Nanobody design review: DNA polymerase III epsilon subunit

The target is the epsilon subunit of DNA polymerase III from Bacteroidota.

Target sequence: MQLGREENQWVFYPILPYFSRIFVYYFFIMFAIVDIETTGGAYDTSRITEIAILRHDGQKVIDSYQTLINPKCWIPGFITQLTGIDNQMVRDAPTFEEIADDVRRMTQNAAFVAHNVTFDYGFVRREFGRLDEYFDRDTLCTVRLSRKIFPGYKSYSLGNICRDLQIQHTNHHRAMGDAAATTLLFELLLQHDKQGLLKGWIL

Starting nanobody, numbered sequentially along the chain: QVQLVESGGGLVQAGDSLRLSCAASGRTSSLTLMGWFRQAPGKERERVASILLRSGLTDYADSVKGRFTISRDNAKRTLYLQMNTLKPEDTAVYYCAAQDEDYDEYWGQGTQVTVSS

The interfaces are computer models, and all effects on binding are predicted from them, not measured.

Step 1. L52I in CDR2, with E101D and D104Y in CDR3, gives a predicted loss against the starting baseline. The binder's Leu52 lies against target Asp138 and Ile202, while its Glu101 and Asp104 form salt bridges to target Arg144 and Lys148, both helical residues. The variant has no reliable pose. Tyrosine cannot keep the charge pairing with Lys148, which may contribute, but the three effects cannot be separated.

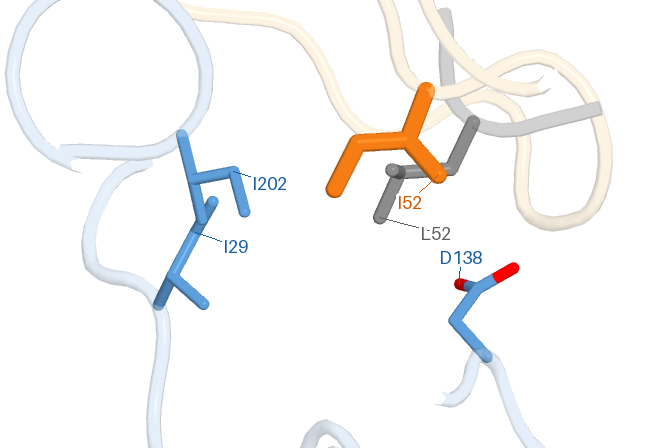
L52I near target Ile29, Asp138 and Ile202, with the old side chain in gray, the new one in orange and target residues in blue. Dashes in these pictures mark polar contacts in a single prediction; a bond that most other predictions lack is treated as absent in the text.

Step 2. Combining L52R with Q99Y in CDR3 is predicted to be deleterious. The binder's Gln99 hydrogen bonds to the backbone of target Leu197 and rests against Trp201, and a rigid aromatic ring may not reproduce that geometry. Arginine at 52 could in principle pair with target Asp138, but no dependable binding mode emerges to support this.

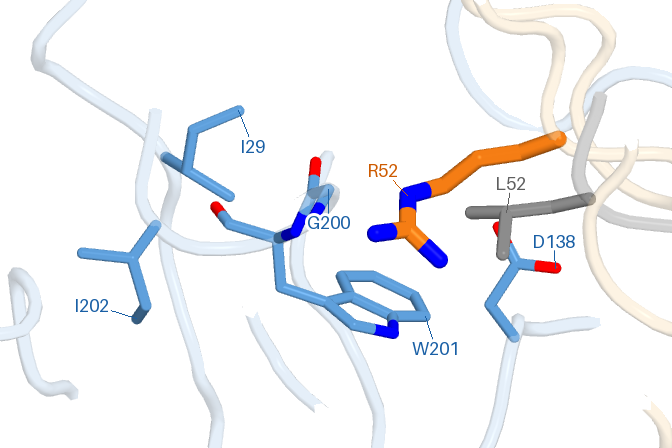
L52R with target Ile29, Asp138, Trp201 and Ile202.

Step 3. R54E in CDR2, D102N and Y103E in CDR3 together produce a large predicted loss. In the baseline, Arg54 lies along the target's Asp136–Asp138 loop, pairing with Asp136 and hydrogen bonding to Tyr121. Binder Asp102 pairs with target Arg144, and binder Tyr103 contacts Arg144, Leu145 and Leu197 while hydrogen bonding to the Cys141 backbone. The model cannot place the variant with confidence, plausibly because two salt bridges go and a charge enters a partly hydrophobic site.

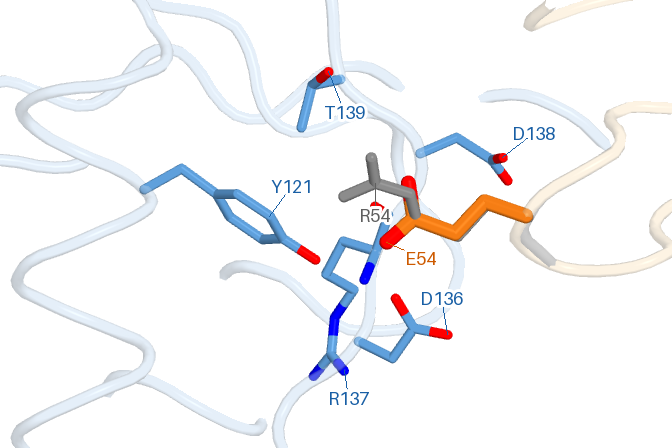
R54E overlaid on the baseline pose, with target Tyr121, Asp136, Arg137 and Asp138.

Step 4. With L52K and the CDR3 mutation A98P, the nanobody is expected to be a much weaker binder. Its orientation on the target becomes uncertain. Lysine, like arginine, may be too long for the space beside target Asp138. Binder Ala98 only grazes target Trp201, so any harm from proline would more likely come from constraining the backbone at the base of CDR3.

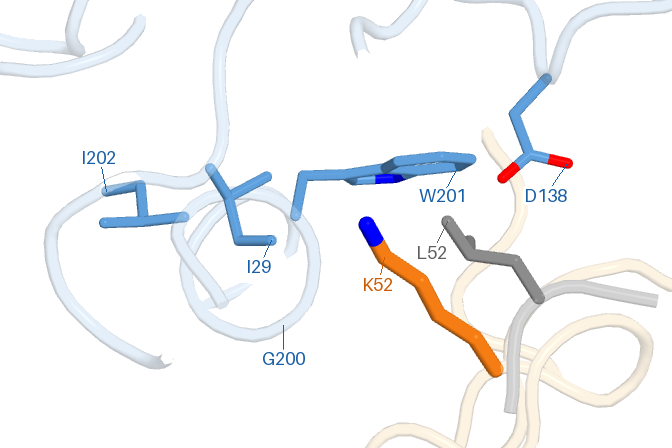
L52K among target Ile29, Asp138, Trp201 and Ile202.

Step 5. Pairing L33M in CDR1 with L52I is predicted to be deleterious. The binder's Leu33 sits against target Trp201 and Ile202, and its Leu52 also touches Ile202. Both replacements remain hydrophobic, yet no trustworthy pose results. The contacts do not explain why such conservative changes fare poorly.

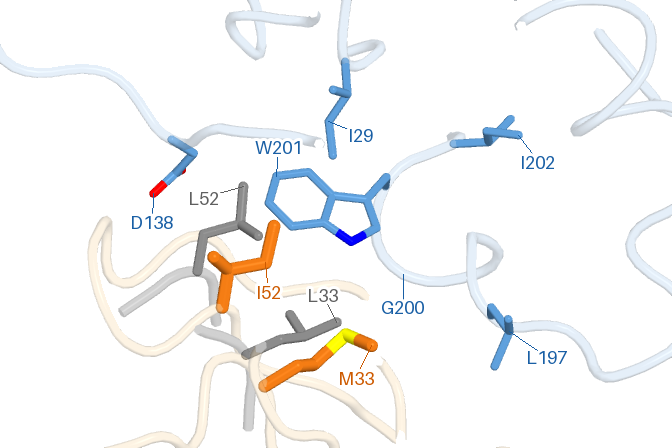
L52I and L33M with target Asp138, Trp201 and Ile202.

Step 6. S55A in CDR2 and Y103T bring a large predicted loss. Binder Ser55 hydrogen bonds to target Asp138 through both its backbone and its side chain, and alanine lacks the hydroxyl. Threonine at 103 probably falls short of target Leu145 and Leu197. Either could account for the absence of a well-defined complex.

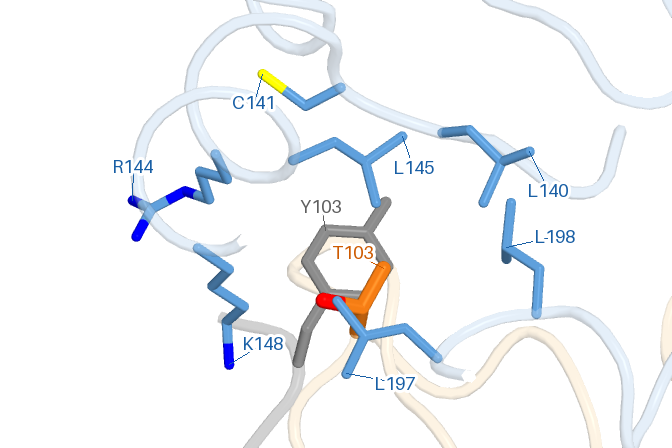
Y103T with target Cys141, Arg144, Leu145 and Leu197.

Step 7. The variant carrying L33G and Y103I is expected to be a much weaker binder. Glycine removes the side chain that meets target Trp201 and Ile202. Isoleucine keeps position 103 hydrophobic, but is shorter than tyrosine and branches next to the backbone. With no settled pose to inspect, lost packing at both sites is only a likely explanation.

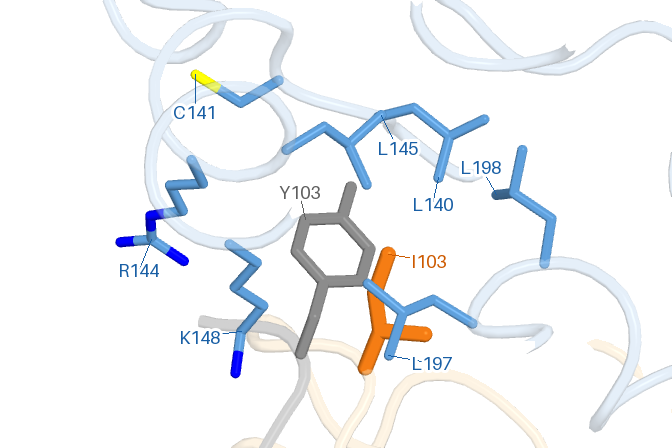
Y103I beside target Leu140, Arg144, Leu145 and Leu197.

Step 8. For L33F with E101M, the result is a predicted loss. Phenylalanine puts a ring where the binder's leucine meets target Trp201, and methionine gives up the salt bridge to target Arg144. The docking is unreliable, so neither ring size nor lost charge can be singled out.

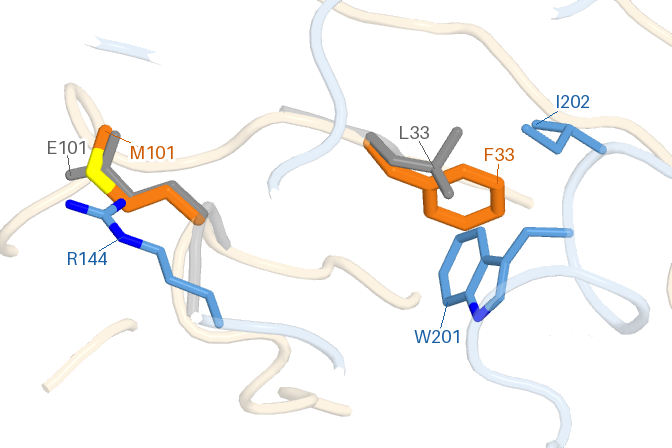
L33F and E101M superimposed on the baseline pose, with target Arg144, Trp201 and Ile202.

Step 9. S55N and Y103V are jointly predicted to be deleterious, and the starting design remains the baseline. Asparagine can donate hydrogen bonds, but may not meet target Asp138 at the distance serine does. Valine is another short, branched replacement for the binder's Tyr103. The pose is again unresolved, consistent with a need for reach toward target Leu145 and Leu197.

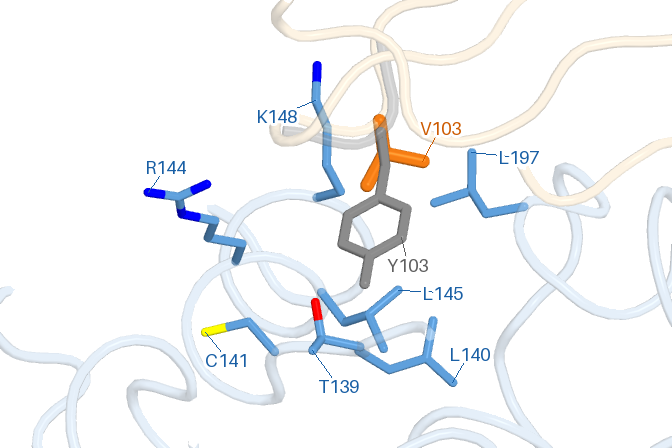
Y103V laid onto the baseline pose, near target Cys141, Arg144, Leu145 and Leu197.

Step 10. E101L with D104E yields a predicted gain, and both mutations enter the baseline. Binder Leu101 only brushes target Arg144, so the salt bridge from this position appears dispensable. Glu104 keeps the pairing with target Lys148, and its extra methylene may ease the geometry. CDR2 also gains contacts: Arg54 hydrogen bonds to target Tyr134, Leu57 meets target Ile29, and Asp59 meets target Phe28. The benefit may therefore lie partly in how the whole nanobody sits, and cannot be assigned to one mutation.

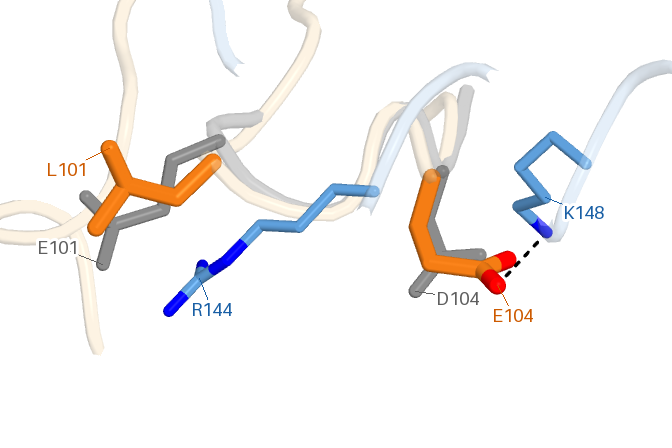
E101L and D104E with target Arg144 and Lys148.

Step 11. Adding M34V in CDR1 and L52R leads to a large predicted loss. Binder Met34 has only marginal contact with target Trp201 and may matter more for the nanobody's own core. Leu52, in this baseline, lies against target Ile29 and Asp138. Arginine there again accompanies an ill-defined complex, which suggests that the nearby acid does not compensate for its bulk.

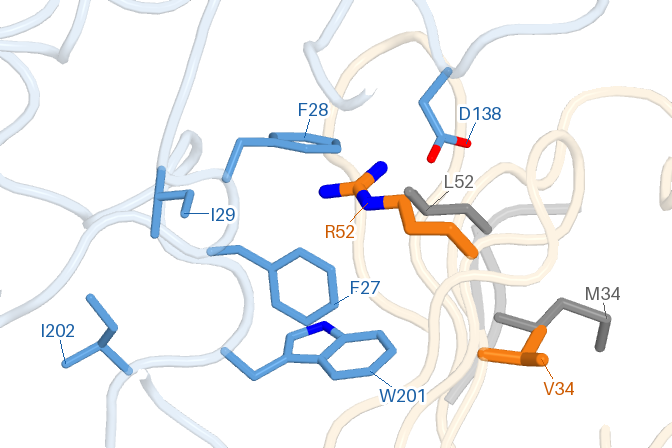
L52R and M34V with target Ile29, Asp138 and Trp201.

Step 12. The combination of L33W, L52T and the CDR2 mutation D59L is predicted to be beneficial and becomes the baseline. Binder Trp33 spans target Lys199, Gly200 and Trp201. Thr52 touches Trp201 and gives Asp138 a hydrogen bond that leucine could not. Leu59 exchanges aspartate's contact with target Phe28 for Ile29, Trp201, Ile202 and Leu203, a nonpolar patch that should suit it better than a charge. The pose shifts: binder Phe37 and Arg47 move from Trp201 to Lys199, Ser50 loses its bond to the Trp201 backbone, and Thr32 comes against Trp201. The three mutations are not tested separately.

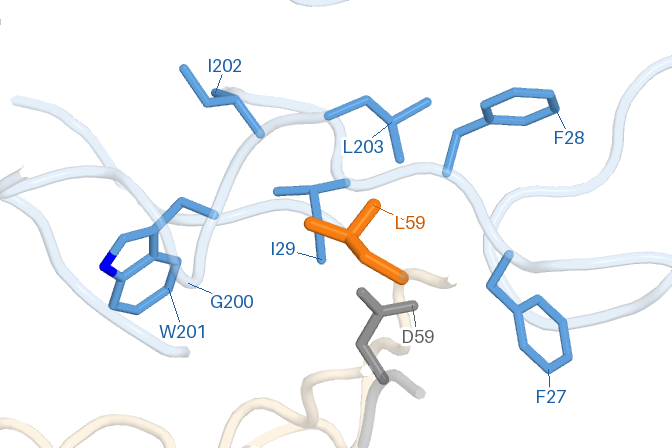
D59L among target Phe28, Ile29, Trp201, Ile202 and Leu203.

Step 13. S55R with L59D is expected to make a much weaker binder. Arginine replaces the small hydroxyl that bonds to target Asp138, and aspartate returns a charge to the patch around target Ile202 and Leu203. No credible pose is found. Crowding at 55 and lost hydrophobic packing at 59 are both plausible causes.

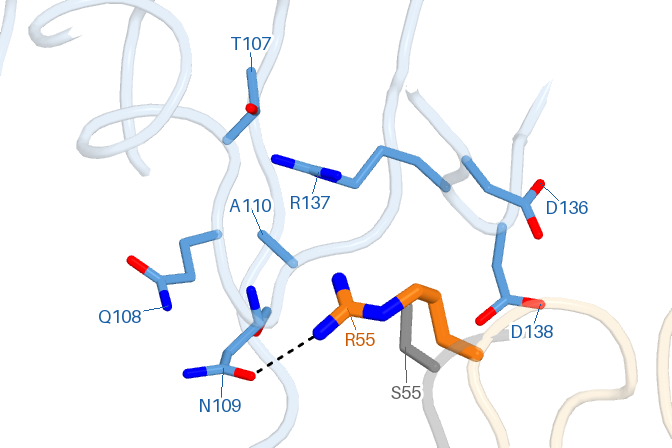
S55R near target Asn109, Asp136, Arg137 and Asp138.

Step 14. A large predicted loss follows from T32W in CDR1 and Q99F. In the baseline, Thr32 rests on target Trp201 and Gln99 bonds to the target's Leu197 backbone. Phenylalanine cannot make that bond, and tryptophan may crowd the site, although the placement is too uncertain to tell. Both aromatic replacements for Gln99 have now appeared in poorer designs.

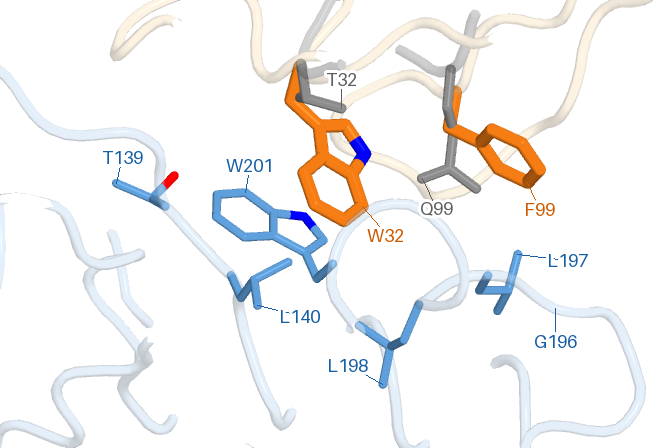
T32W and Q99F with target Leu140, Leu197 and Trp201.

Step 15. W33L and Y103M give a predicted gain and are carried forward. The restored binder Leu33 keeps target Gly200 and Trp201 but releases Lys199, as do binder Phe37 and Glu105. Tyr103 contacts target Leu140, Arg144, Leu145 and Lys148, whereas Met103 meets only leucines: Leu140, Leu145 and Leu197. Long, flexible and nonpolar, methionine probably reaches this cluster better than threonine, isoleucine or valine and suits it better than glutamate. Binder Gln99 also gains a hydrogen bond to target Trp201, and Leu59 picks up target Phe28. Credit belongs to the pair.

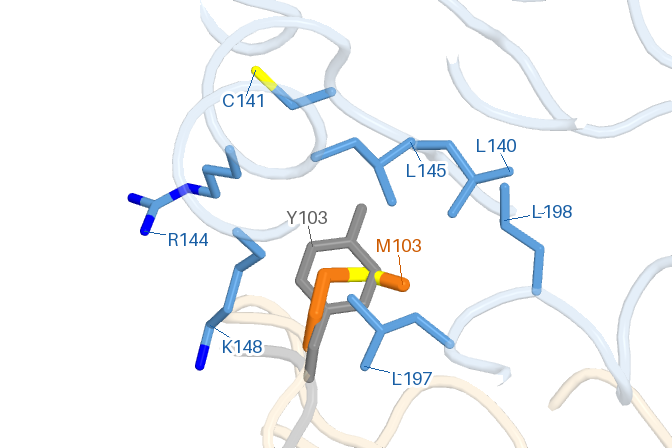
Y103M with target Leu140, Leu145 and Leu197.

Step 16. T52Q, R54N and E104D are together predicted to be strongly deleterious. Glutamine lengthens the side chain that bonds to target Asp138, asparagine forfeits the salt bridge to target Asp136, and aspartate shortens the reach to target Lys148. The complex loses its defined geometry. Since Asp104 pairs with Lys148 in the starting design, the CDR2 mutations are the likelier cause.

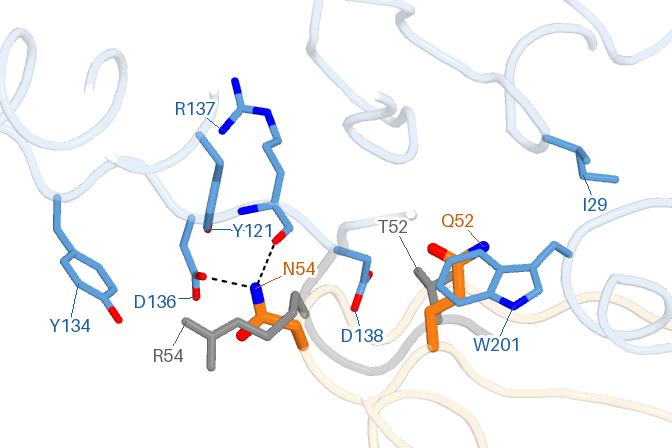
R54N and T52Q near target Asp136, Arg137, Asp138 and Trp201.

Step 17. Introducing S50G, T58I and L59M in CDR2 causes a large predicted loss. Glycine drops binder Ser50's hydrogen bond to the target Gly200 backbone. Thr58 only skims target Phe27, and Ile58 makes no lasting contact. Met59 touches Gly200 and Leu203, giving up Leu59's hold on target Phe28, Ile29, Trp201 and Ile202. As the pose moves, binder Leu57 leaves target Asn109 and Ala110, and Met103 leaves target Leu140. Hydrophobicity alone does not seem sufficient at 59, though the missing serine may also drive the shift.

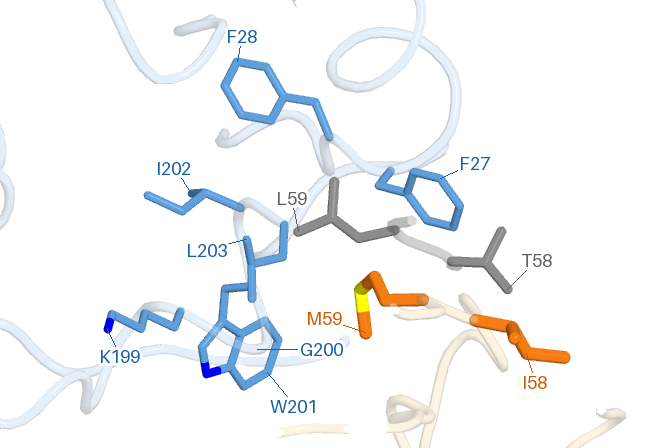
L59M and T58I with target Phe27, Phe28, Gly200 and Leu203.

Step 18. With L33W and T52K, the design is expected to be a much weaker binder. Trp33 touches target Gly200 and Trp201, just as leucine does. Lys52 still lies against target Asp138 but forms no salt bridge, and trades threonine's hydrogen bond for one to the Gly200 backbone. The pose shifts, restoring binder Phe37 and Glu105 contacts with target Lys199, while binder Ser50 loses Gly200 and Leu57 loses Asn109. Because Trp33 is tolerated in step 12, the longer side chain at 52 is the stronger suspect.

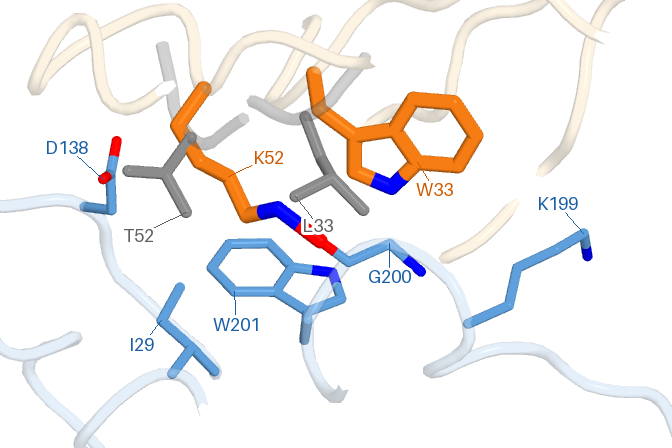
T52K and L33W with target Asp138, Lys199, Gly200 and Trp201.

The best design is the baseline from step 15, carrying L52T, D59L, E101L, Y103M and D104E. It has a confidently modelled interface and a large predicted gain over the start.

Final sequence: QVQLVESGGGLVQAGDSLRLSCAASGRTSSLTLMGWFRQAPGKERERVASITLRSGLTLYADSVKGRFTISRDNAKRTLYLQMNTLKPEDTAVYYCAAQDLDMEEYWGQGTQVTVSS

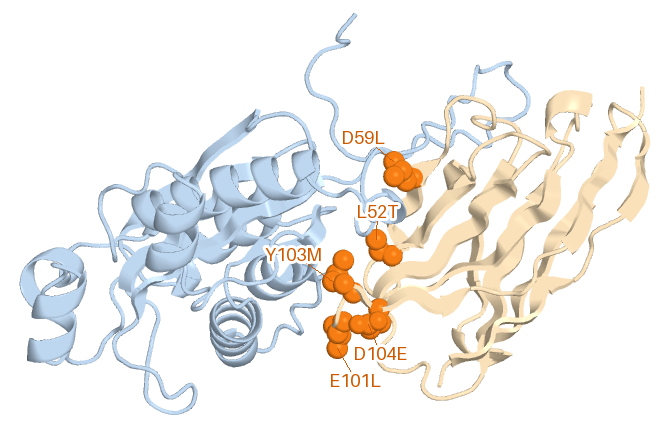
The final complex, with the target in pale blue, the binder in pale orange and side chains that differ from the start as orange spheres.

The predictions favor a binder that covers two hydrophobic patches and anchors itself with polar contacts around them. Leucine at binder position 59 suits the patch of target Phe28, Ile29, Trp201, Ile202 and Leu203, with Leu57 also reaching Ile29. Methionine at 103 suits target Leu140, Leu145 and Leu197. Leucine at 33 covers target Gly200 and Trp201, where tryptophan is also tolerated.

The target's acidic loop appears to want small hydroxyl side chains, binder Thr52 and Ser55, against Asp138, and the long, positive Arg54 against Asp136. Its basic helix is matched by binder Asp102 at Arg144 and Glu104 at Lys148, while position 101 need not be charged. Binder Arg47, Ser50 and Gln99 add hydrogen bonds to the target backbone between Leu197 and Ile202.

The predictions disfavor long side chains at binder position 52, even positive ones, and replacement of Arg54 or Ser55. They also argue against aspartate or methionine at 59, aromatic rings at 99, and short, branched or acidic residues at 103. Every step combines mutations, so these preferences for single positions remain inferences.